An aspartate sits near the end of a helix in the bacterial sulfur reduction protein DsrE, its charged side chain next to a phenylalanine. It belongs to a mixed polar and hydrophobic surface that is the target site for a nanobody.

The target sequence: MNIEKVAFIVNETENCWQALRSAFGCMVDNLWCGVFFVGCNIEIHYSQLSEEEFREHLESFAVDFEAEIYTNVKADADKYDHVKYLSLEDMIPKIRTYQLIVPF

The starting nanobody: QWQLVESGGGLVQAGGSLRLSCTASGFTVSEYLVGWYRQTAGNEREWVAFITSRGLIYYADSVKGRFTISRDNAKNTVYLQMNSLKPEDTAVYYCATTEGRGGPIFAYWGQGTPVTVSS

Structure prediction before any mutation:
Amino acid sequence: MNIEKVAFIVNETENCWQALRSAFGCMVDNLWCGVFFVGCNIEIHYSQLSEEEFREHLESFAVDFEAEIYTNVKADADKYDHVKYLSLEDMIPKIRTYQLIVPF
Amino acid sequence: QWQLVESGGGLVQAGGSLRLSCTASGFTVSEYLVGWYRQTAGNEREWVAFITSRGLIYYADSVKGRFTISRDNAKNTVYLQMNSLKPEDTAVYYCATTEGRGGPIFAYWGQGTPVTVSS
Repeated sequence: MNIEKVAFIVNETENCWQALRSAFGCMVDNLWCGVFFVGCNIEIHYSQLSEEEFREHLESFAVDFEAEIYTNVKADADKYDHVKYLSLEDMIPKIRTYQLIVPF
Repeated sequence: QWQLVESGGGLVQAGGSLRLSCTASGFTVSEYLVGWYRQTAGNEREWVAFITSRGLIYYADSVKGRFTISRDNAKNTVYLQMNSLKPEDTAVYYCATTEGRGGPIFAYWGQGTPVTVSS
């Protein structure tokens, strides 16, 4: 099977940055990546980044690498311009468009 | 037509330095992510460094502290300054950019510039 799309599922807020770093590793290998935040807030307290640095990385991932970034927490989708809201129900069919699923 | 042209490769002794250039035509380098990859025979291309449209810079762990990526917007050129070169850095170096559309993430590649680091 020729893997082209990888989804990262994040359900613990302390793993937000680590999941994004792992997605970056896939994107440098020319893979399409999706990051799905499920039932957790997007927070950076384990990343040792400033809020500004974290936002710059998110923008780069979404704009420069064309990563898809979703959350089912509306407040986070409102807070981050490049993070889109999906209900949990709508996330499932979207996740299923990916060929490899990586839990965090 | 978008084109990328690498230059500055050559033969250098270990511990030496080289500066690679990637000059773009058909687009403005400051509007897109531009990066460097390298490839040895029989292996897949290895990522080296990126500079994003907003100027955010990323390095592979193997080159951090030795290589520096930069951009000169007036010359529409991205540079890779390679210091403290090791024989393991021997490869063909490519620059690449994204199209910013639904195609491959890195759709445009240069022809490559060979770098040989002798012991």

All structures and binding outcomes here are computed predictions, not measurements. Residues are numbered sequentially along each chain, without an antibody numbering scheme.

The aspartate is target D64, and at the start it meets binder L33 in CDR1 and T52 and S53 in CDR2. Binder R54, L56 and Y58 lie along the same helix, while W47 and F50 cover target F24 and V28. CDR3 reaches target N30, L31 and W32. Each mutant is compared with the parent, meaning the best design so far.

A mutant with Y to L at position 58 and G to S at position 102 is built from the starting design, and it is predicted to be by far the weaker binder. In the parent, binder Y58 rests against target F24 and H57 and hydrogen bonds to H57, whereas G102 only grazes target W32. The mutant cannot be placed reliably on the target. Losing the tyrosine is the likelier cause, though this pair does not separate the swaps.

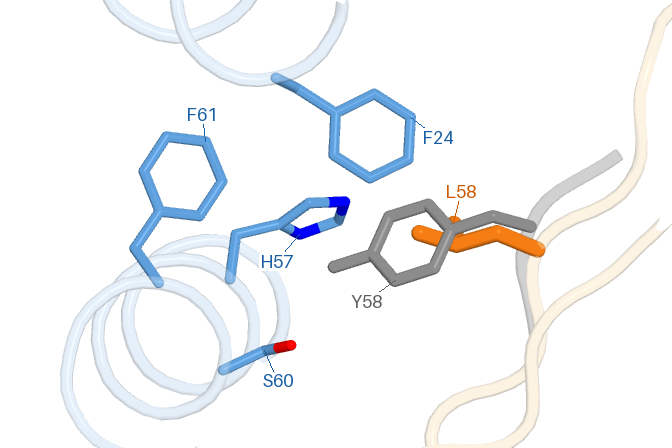
Y to L at position 58, with the old side chain in gray, the new one in orange, and target F24, H57, S60 and F61 in blue. In every panel, a dashed line is a polar contact in that particular model; the text counts only contacts that most of the models share.

Should the binder carry L to H at position 33, its affinity is expected to fall. The leucine lies against target D64 and F65. Histidine stays against D64 and hydrogen bonds to its backbone, but leaves F65. The whole pose shifts: CDR3 gains contacts, while binder S53 loses its bond to target D64 and binder F50 parts from target V28. The gains apparently do not repay the rearrangement.

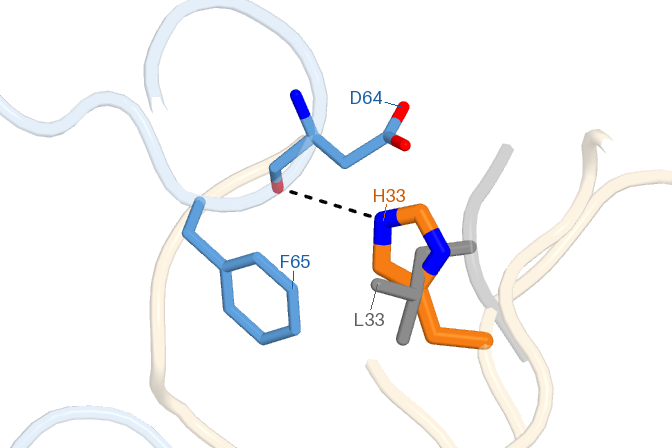
L to H at position 33, beside target D64 and F65.

Carrying R to N at position 54, the binder is predicted to bind better than the parent. Arginine forms a salt bridge with target E59, whereas asparagine hydrogen bonds to both E59 and S60. Binder T52 also gains a bond to target S60, and the backbone of L33 gains one to target D64. A short, neutral amide may let CDR2 settle against the helix better than a long, flexible cation does. This mutant becomes the parent.

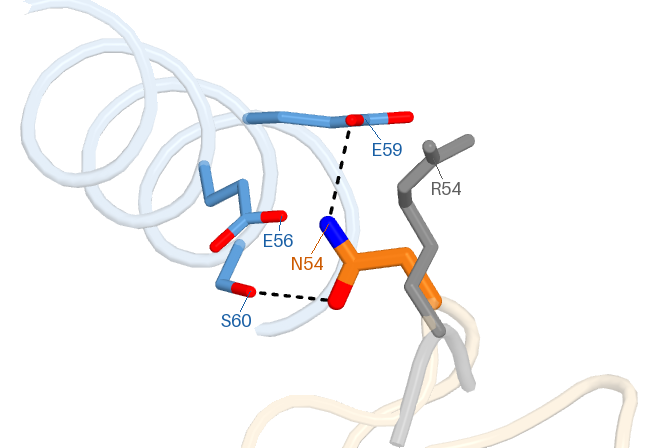
R to N at position 54, near target E56, E59 and S60.

The binder is changed by R to K at position 101 and I to D at position 105, and predicted binding is impaired. Binder R101 hardly reaches target E66, and the lysine bonds to it through its own backbone. Binder I105 lies across target N30, L31 and W32, but aspartate only brushes N30, and neighboring F106 loses its backbone bond to that residue. Putting a charge on a largely hydrophobic patch is the probable cost, although neither swap is tested alone.

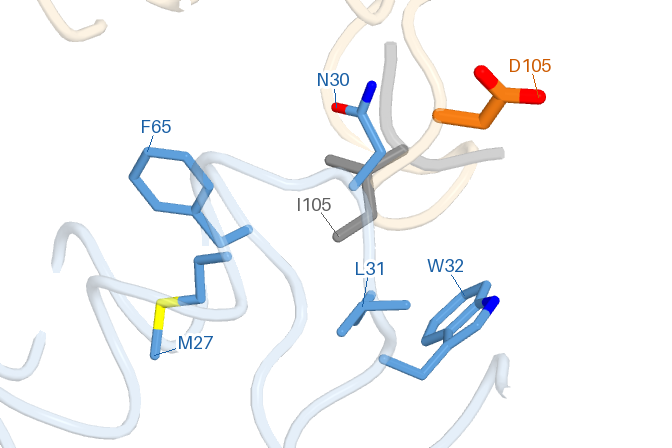
I to D at position 105, with target N30, L31 and W32 among the residues shown.

With Y to W at position 32 and R to W at position 101, the modelled interaction suffers. Binder position 32 makes only glancing contact with target D64, whichever ring it carries. At position 101, a faint contact with target E66 gives way to no steady contact at all. The larger side chains add no packing, but the contacts do not explain the decline.

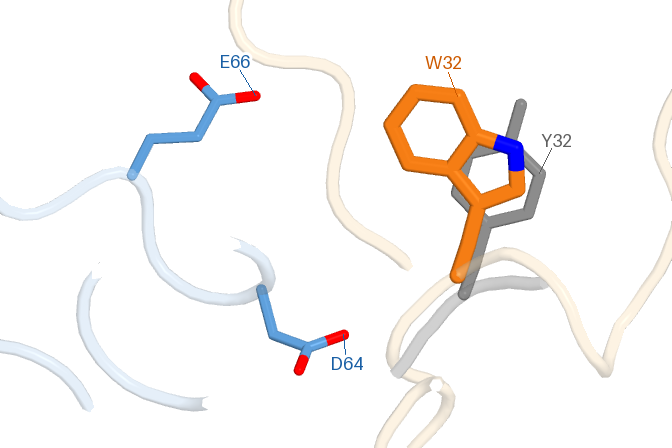
Y to W at binder position 32, near target D64 and E66.

A mutant with only Y to L at position 58 is built from the parent, and it is computed to be the weaker binder. Leucine still touches target F24 but gives up both the packing and the hydrogen bond with H57. Binder T52 and N54 also lose their bonds to target S60, and binder L56 leaves target E56. The tyrosine seems to steady much of CDR2 on the helix.

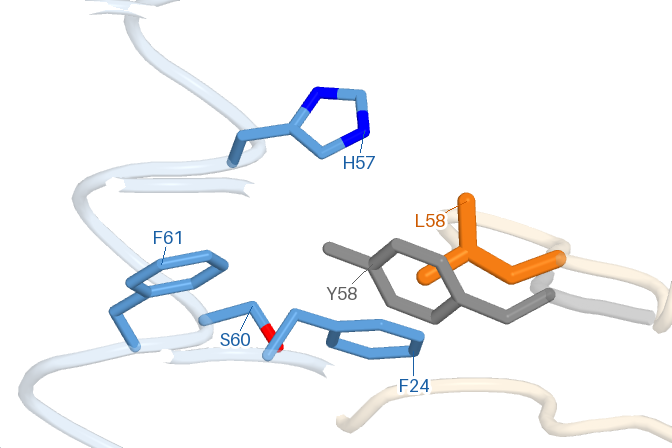
Y to L at position 58, facing target F24, H57, S60 and F61.

Should the binder carry L to V at position 56 and Y to M at position 58, its predicted affinity falls steeply. Valine keeps the leucine's contacts with target E56 and H57. Methionine, like leucine at position 58, holds target F24 and loses H57. This suggests that hydrophobic bulk cannot replace a ring bearing a hydroxyl, though the valine may share the blame.

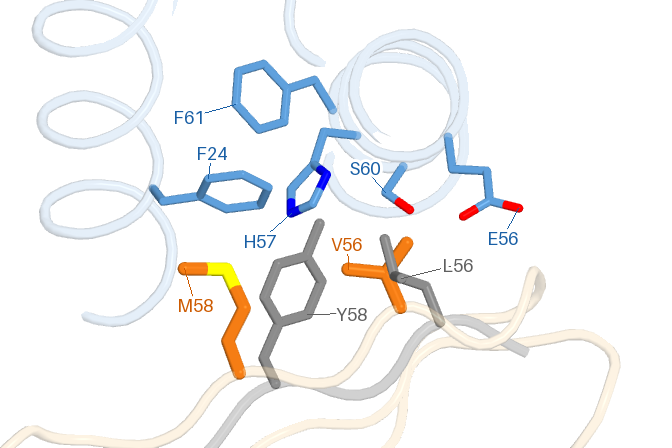
L to V at position 56 and Y to M at position 58, around target F24, E56 and H57.

Carrying T to L at position 52, the binder is expected to bind much like the parent. Threonine touches target S60 and hydrogen bonds to it. Leucine leans on target D64 instead, and binder N54 loses its hold on target E59. New packing plausibly offsets the lost polar contacts, and the parent keeps its threonine.

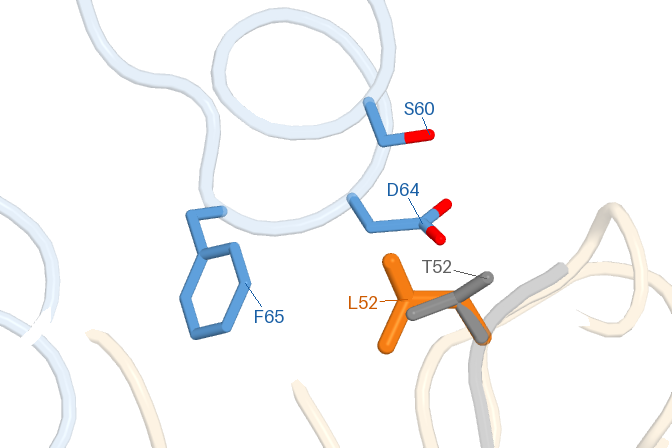
T to L at position 52, beside target S60, D64 and F65.

The binder is changed by L to N at position 33 and F to V at position 50, and what follows is enhanced binding in the prediction. Asparagine trades the leucine's packing against target D64 and F65 for a hydrogen bond to the D64 backbone. Valine keeps target F65 but no longer reaches F24 or V28.

Around them, binder T52 moves its hydrogen bond from target S60 to D64 and meets F65. Binder N54 also bonds to D64, while S53 lets go of it. The smaller side chains may let CDR2 regroup around the aspartate, but neither can be credited alone. Both swaps pass into the new parent.

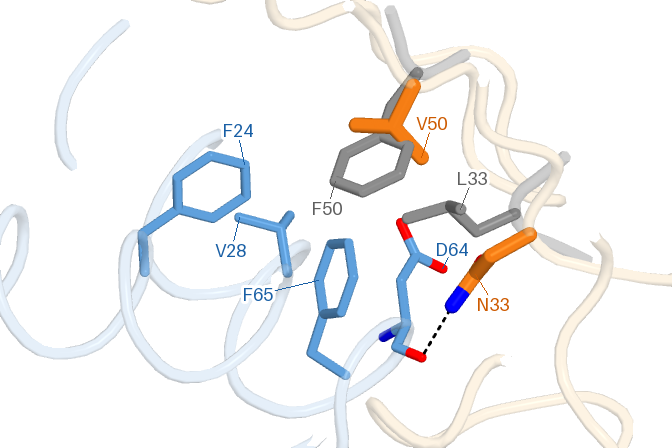
L to N at position 33 and F to V at position 50, with target F24, V28, D64 and F65.

When Y to L at position 58 is made in this parent, the computed interaction suffers badly. By now the tyrosine lies against target F24, H57 and F61 and hydrogen bonds to H57 and S60. Leucine retains only the packing with F24 and H57, and binder V50 comes away from target F65. The same swap costs more than before, perhaps because the tyrosine now does more.

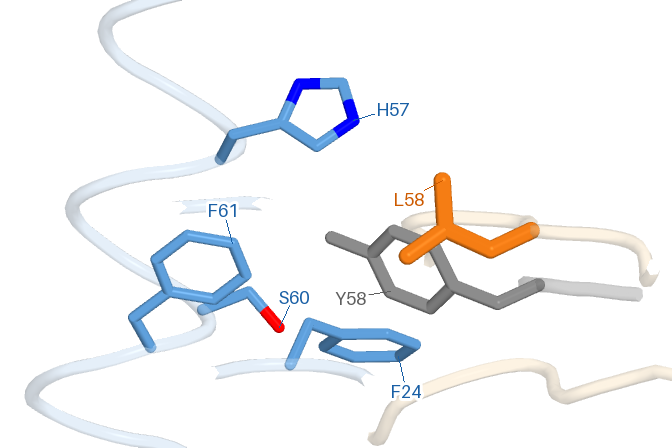
Y to L at position 58, among target F24, H57, S60 and F61.

A mutant with L to Y at position 56 is built from the parent, and it is predicted to be the stronger binder. Here the leucine touches only target S60. Tyrosine stretches across target E56, E59 and S60 and hydrogen bonds to E59. A broad ring with a polar tip appears well suited to this acidic face of the helix. The swap is carried forward.

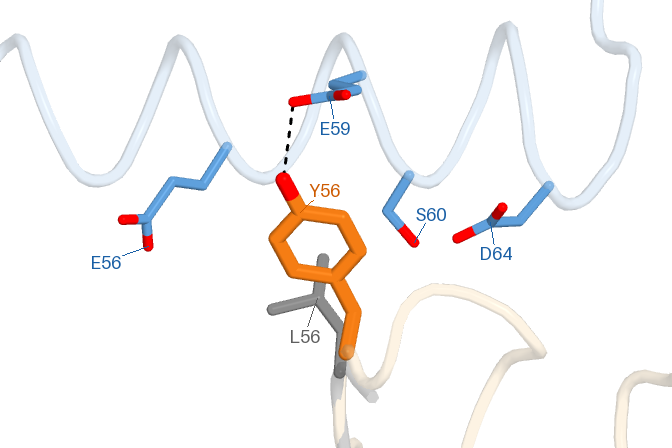
L to Y at binder position 56, alongside target E56, E59, S60 and D64.

Should the binder carry N to S at position 33, its affinity is expected to drop sharply. Asparagine bonds to the backbone of target D64. Serine looks locally richer, hydrogen bonding to D64 and touching both D64 and F65. However, binder T52 and N54 lose their bonds to D64, and T52 and S53 regain some earlier contacts. The arrangement of the neighbors seems to matter more than what serine itself gains.

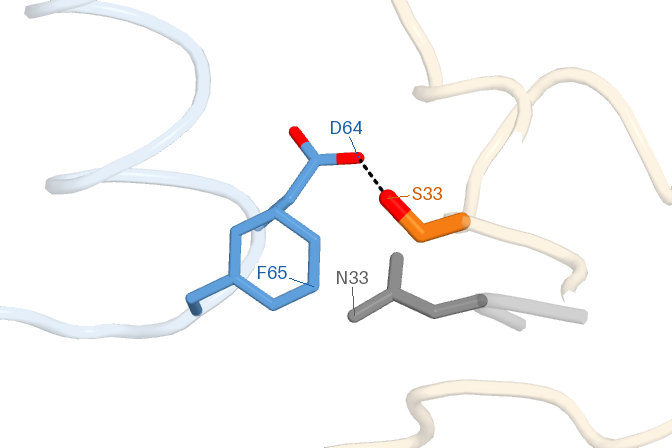
N to S at position 33, next to target D64 and F65.

Carrying P to A at position 104, the binder is modelled as binding worse than the parent. This CDR3 proline nestles against target M27, L31 and W32, whereas alanine reaches only M27. The ring probably fills the hydrophobic patch better, and its rigidity may also help shape the loop.

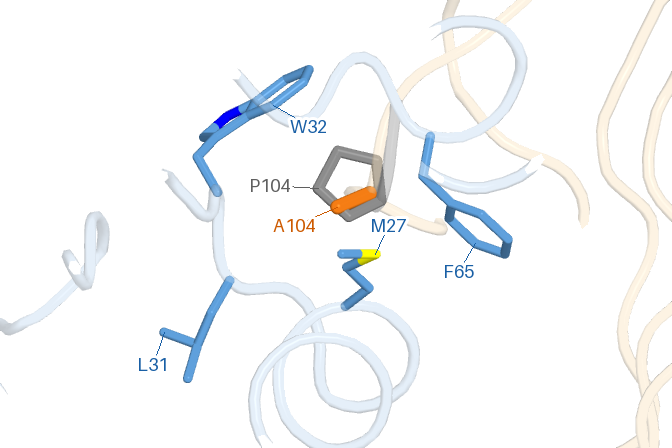
P to A at position 104, with target M27, L31, W32 and F65.

The binder is changed by T to K at position 52, and predicted binding is severely impaired. Threonine hydrogen bonds to target D64 and sits against D64 and F65. The lysine mutant yields no trustworthy pose, so its contacts are unknown. Since an earlier parent tolerates leucine here, lysine's length or charge may be the trouble, or the position may have grown more confined. A nearby acid does not ensure that a base will fit.

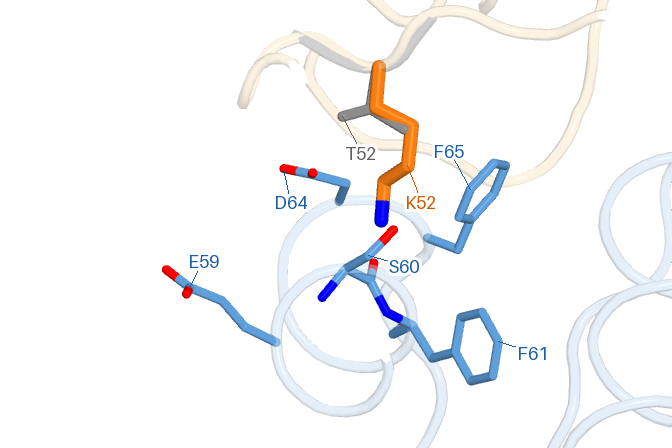
T to K at position 52, laid onto the parent's pose near target E59, S60, D64 and F65.

With N to R at position 33, the predicted interaction suffers greatly. Arginine keeps the bond to the backbone of target D64 and adds packing against D64 and F65. As with serine, though, binder T52 and N54 lose their bonds to D64, and here T52 also leaves target F65. A smaller and a larger residue disrupt the same network, which suggests that it depends on the particular fit of asparagine.

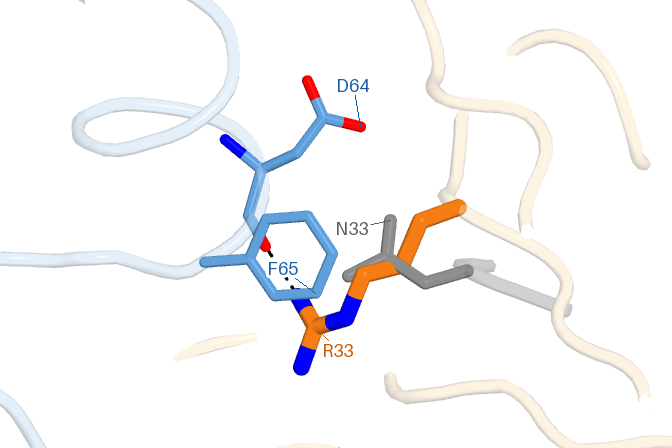
N to R at position 33, beside target D64 and F65.

A mutant with P to V at position 104 is built from the parent, and it is computed to be much the weaker binder. Of the proline's partners, target M27, L31 and W32, valine keeps only W32. Both alanine and valine are nonpolar, yet neither covers the patch, so the shape and backbone constraint of proline probably count for more than hydrophobicity alone.

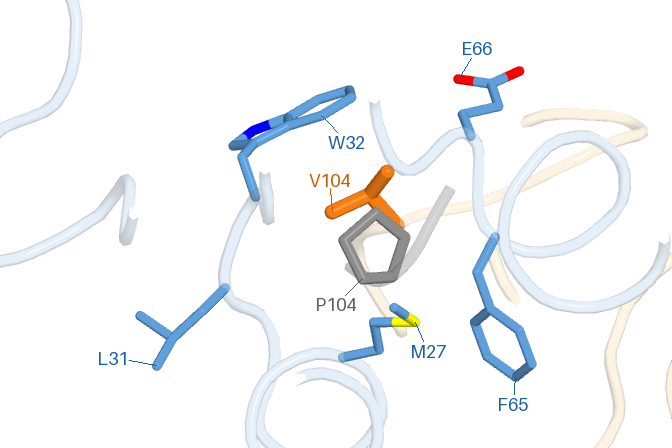
P to V at position 104, with target M27, L31 and W32 among the residues shown.

The best design of the series combines L to N at position 33, F to V at position 50, R to N at position 54 and L to Y at position 56. It is predicted to bind far better than the start, and its interface is modelled with confidence.

Its sequence: QWQLVESGGGLVQAGGSLRLSCTASGFTVSEYNVGWYRQTAGNEREWVAVITSNGYIYYADSVKGRFTISRDNAKNTVYLQMNSLKPEDTAVYYCATTEGRGGPIFAYWGQGTPVTVSS

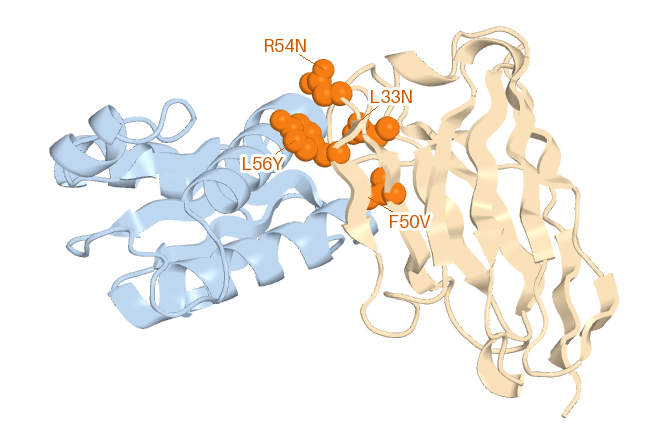
The whole final complex, with the target in pale blue, the binder in pale orange and the side chains that differ from the start as orange spheres.

Against this target, the predictions favor compact, neutral hydrogen bonding side chains around D64. Binder N33, T52 and N54 supply them, with V50 against target F65, although the benefit of that valine is never isolated. Along the helix they favor tyrosines that both pack and hydrogen bond: binder Y56 over target E56, E59 and S60, and binder Y58 among target F24, H57, S60 and F61. For the patch around target M27, L31 and W32, they favor proline at binder position 104 and, less certainly, a hydrophobic residue at 105. Binder Y37, W47, D61, G103 and F106 complete the modelled interface but are untested.

The changes to avoid, by these predictions, are aliphatic replacements for binder Y58, long cations at positions 33 and 52, serine or histidine at 33, removal of the proline at 104, and probably an acid at 105. A swap that adds contacts of its own can still lower predicted affinity when its neighbors lose their hydrogen bonds to target D64.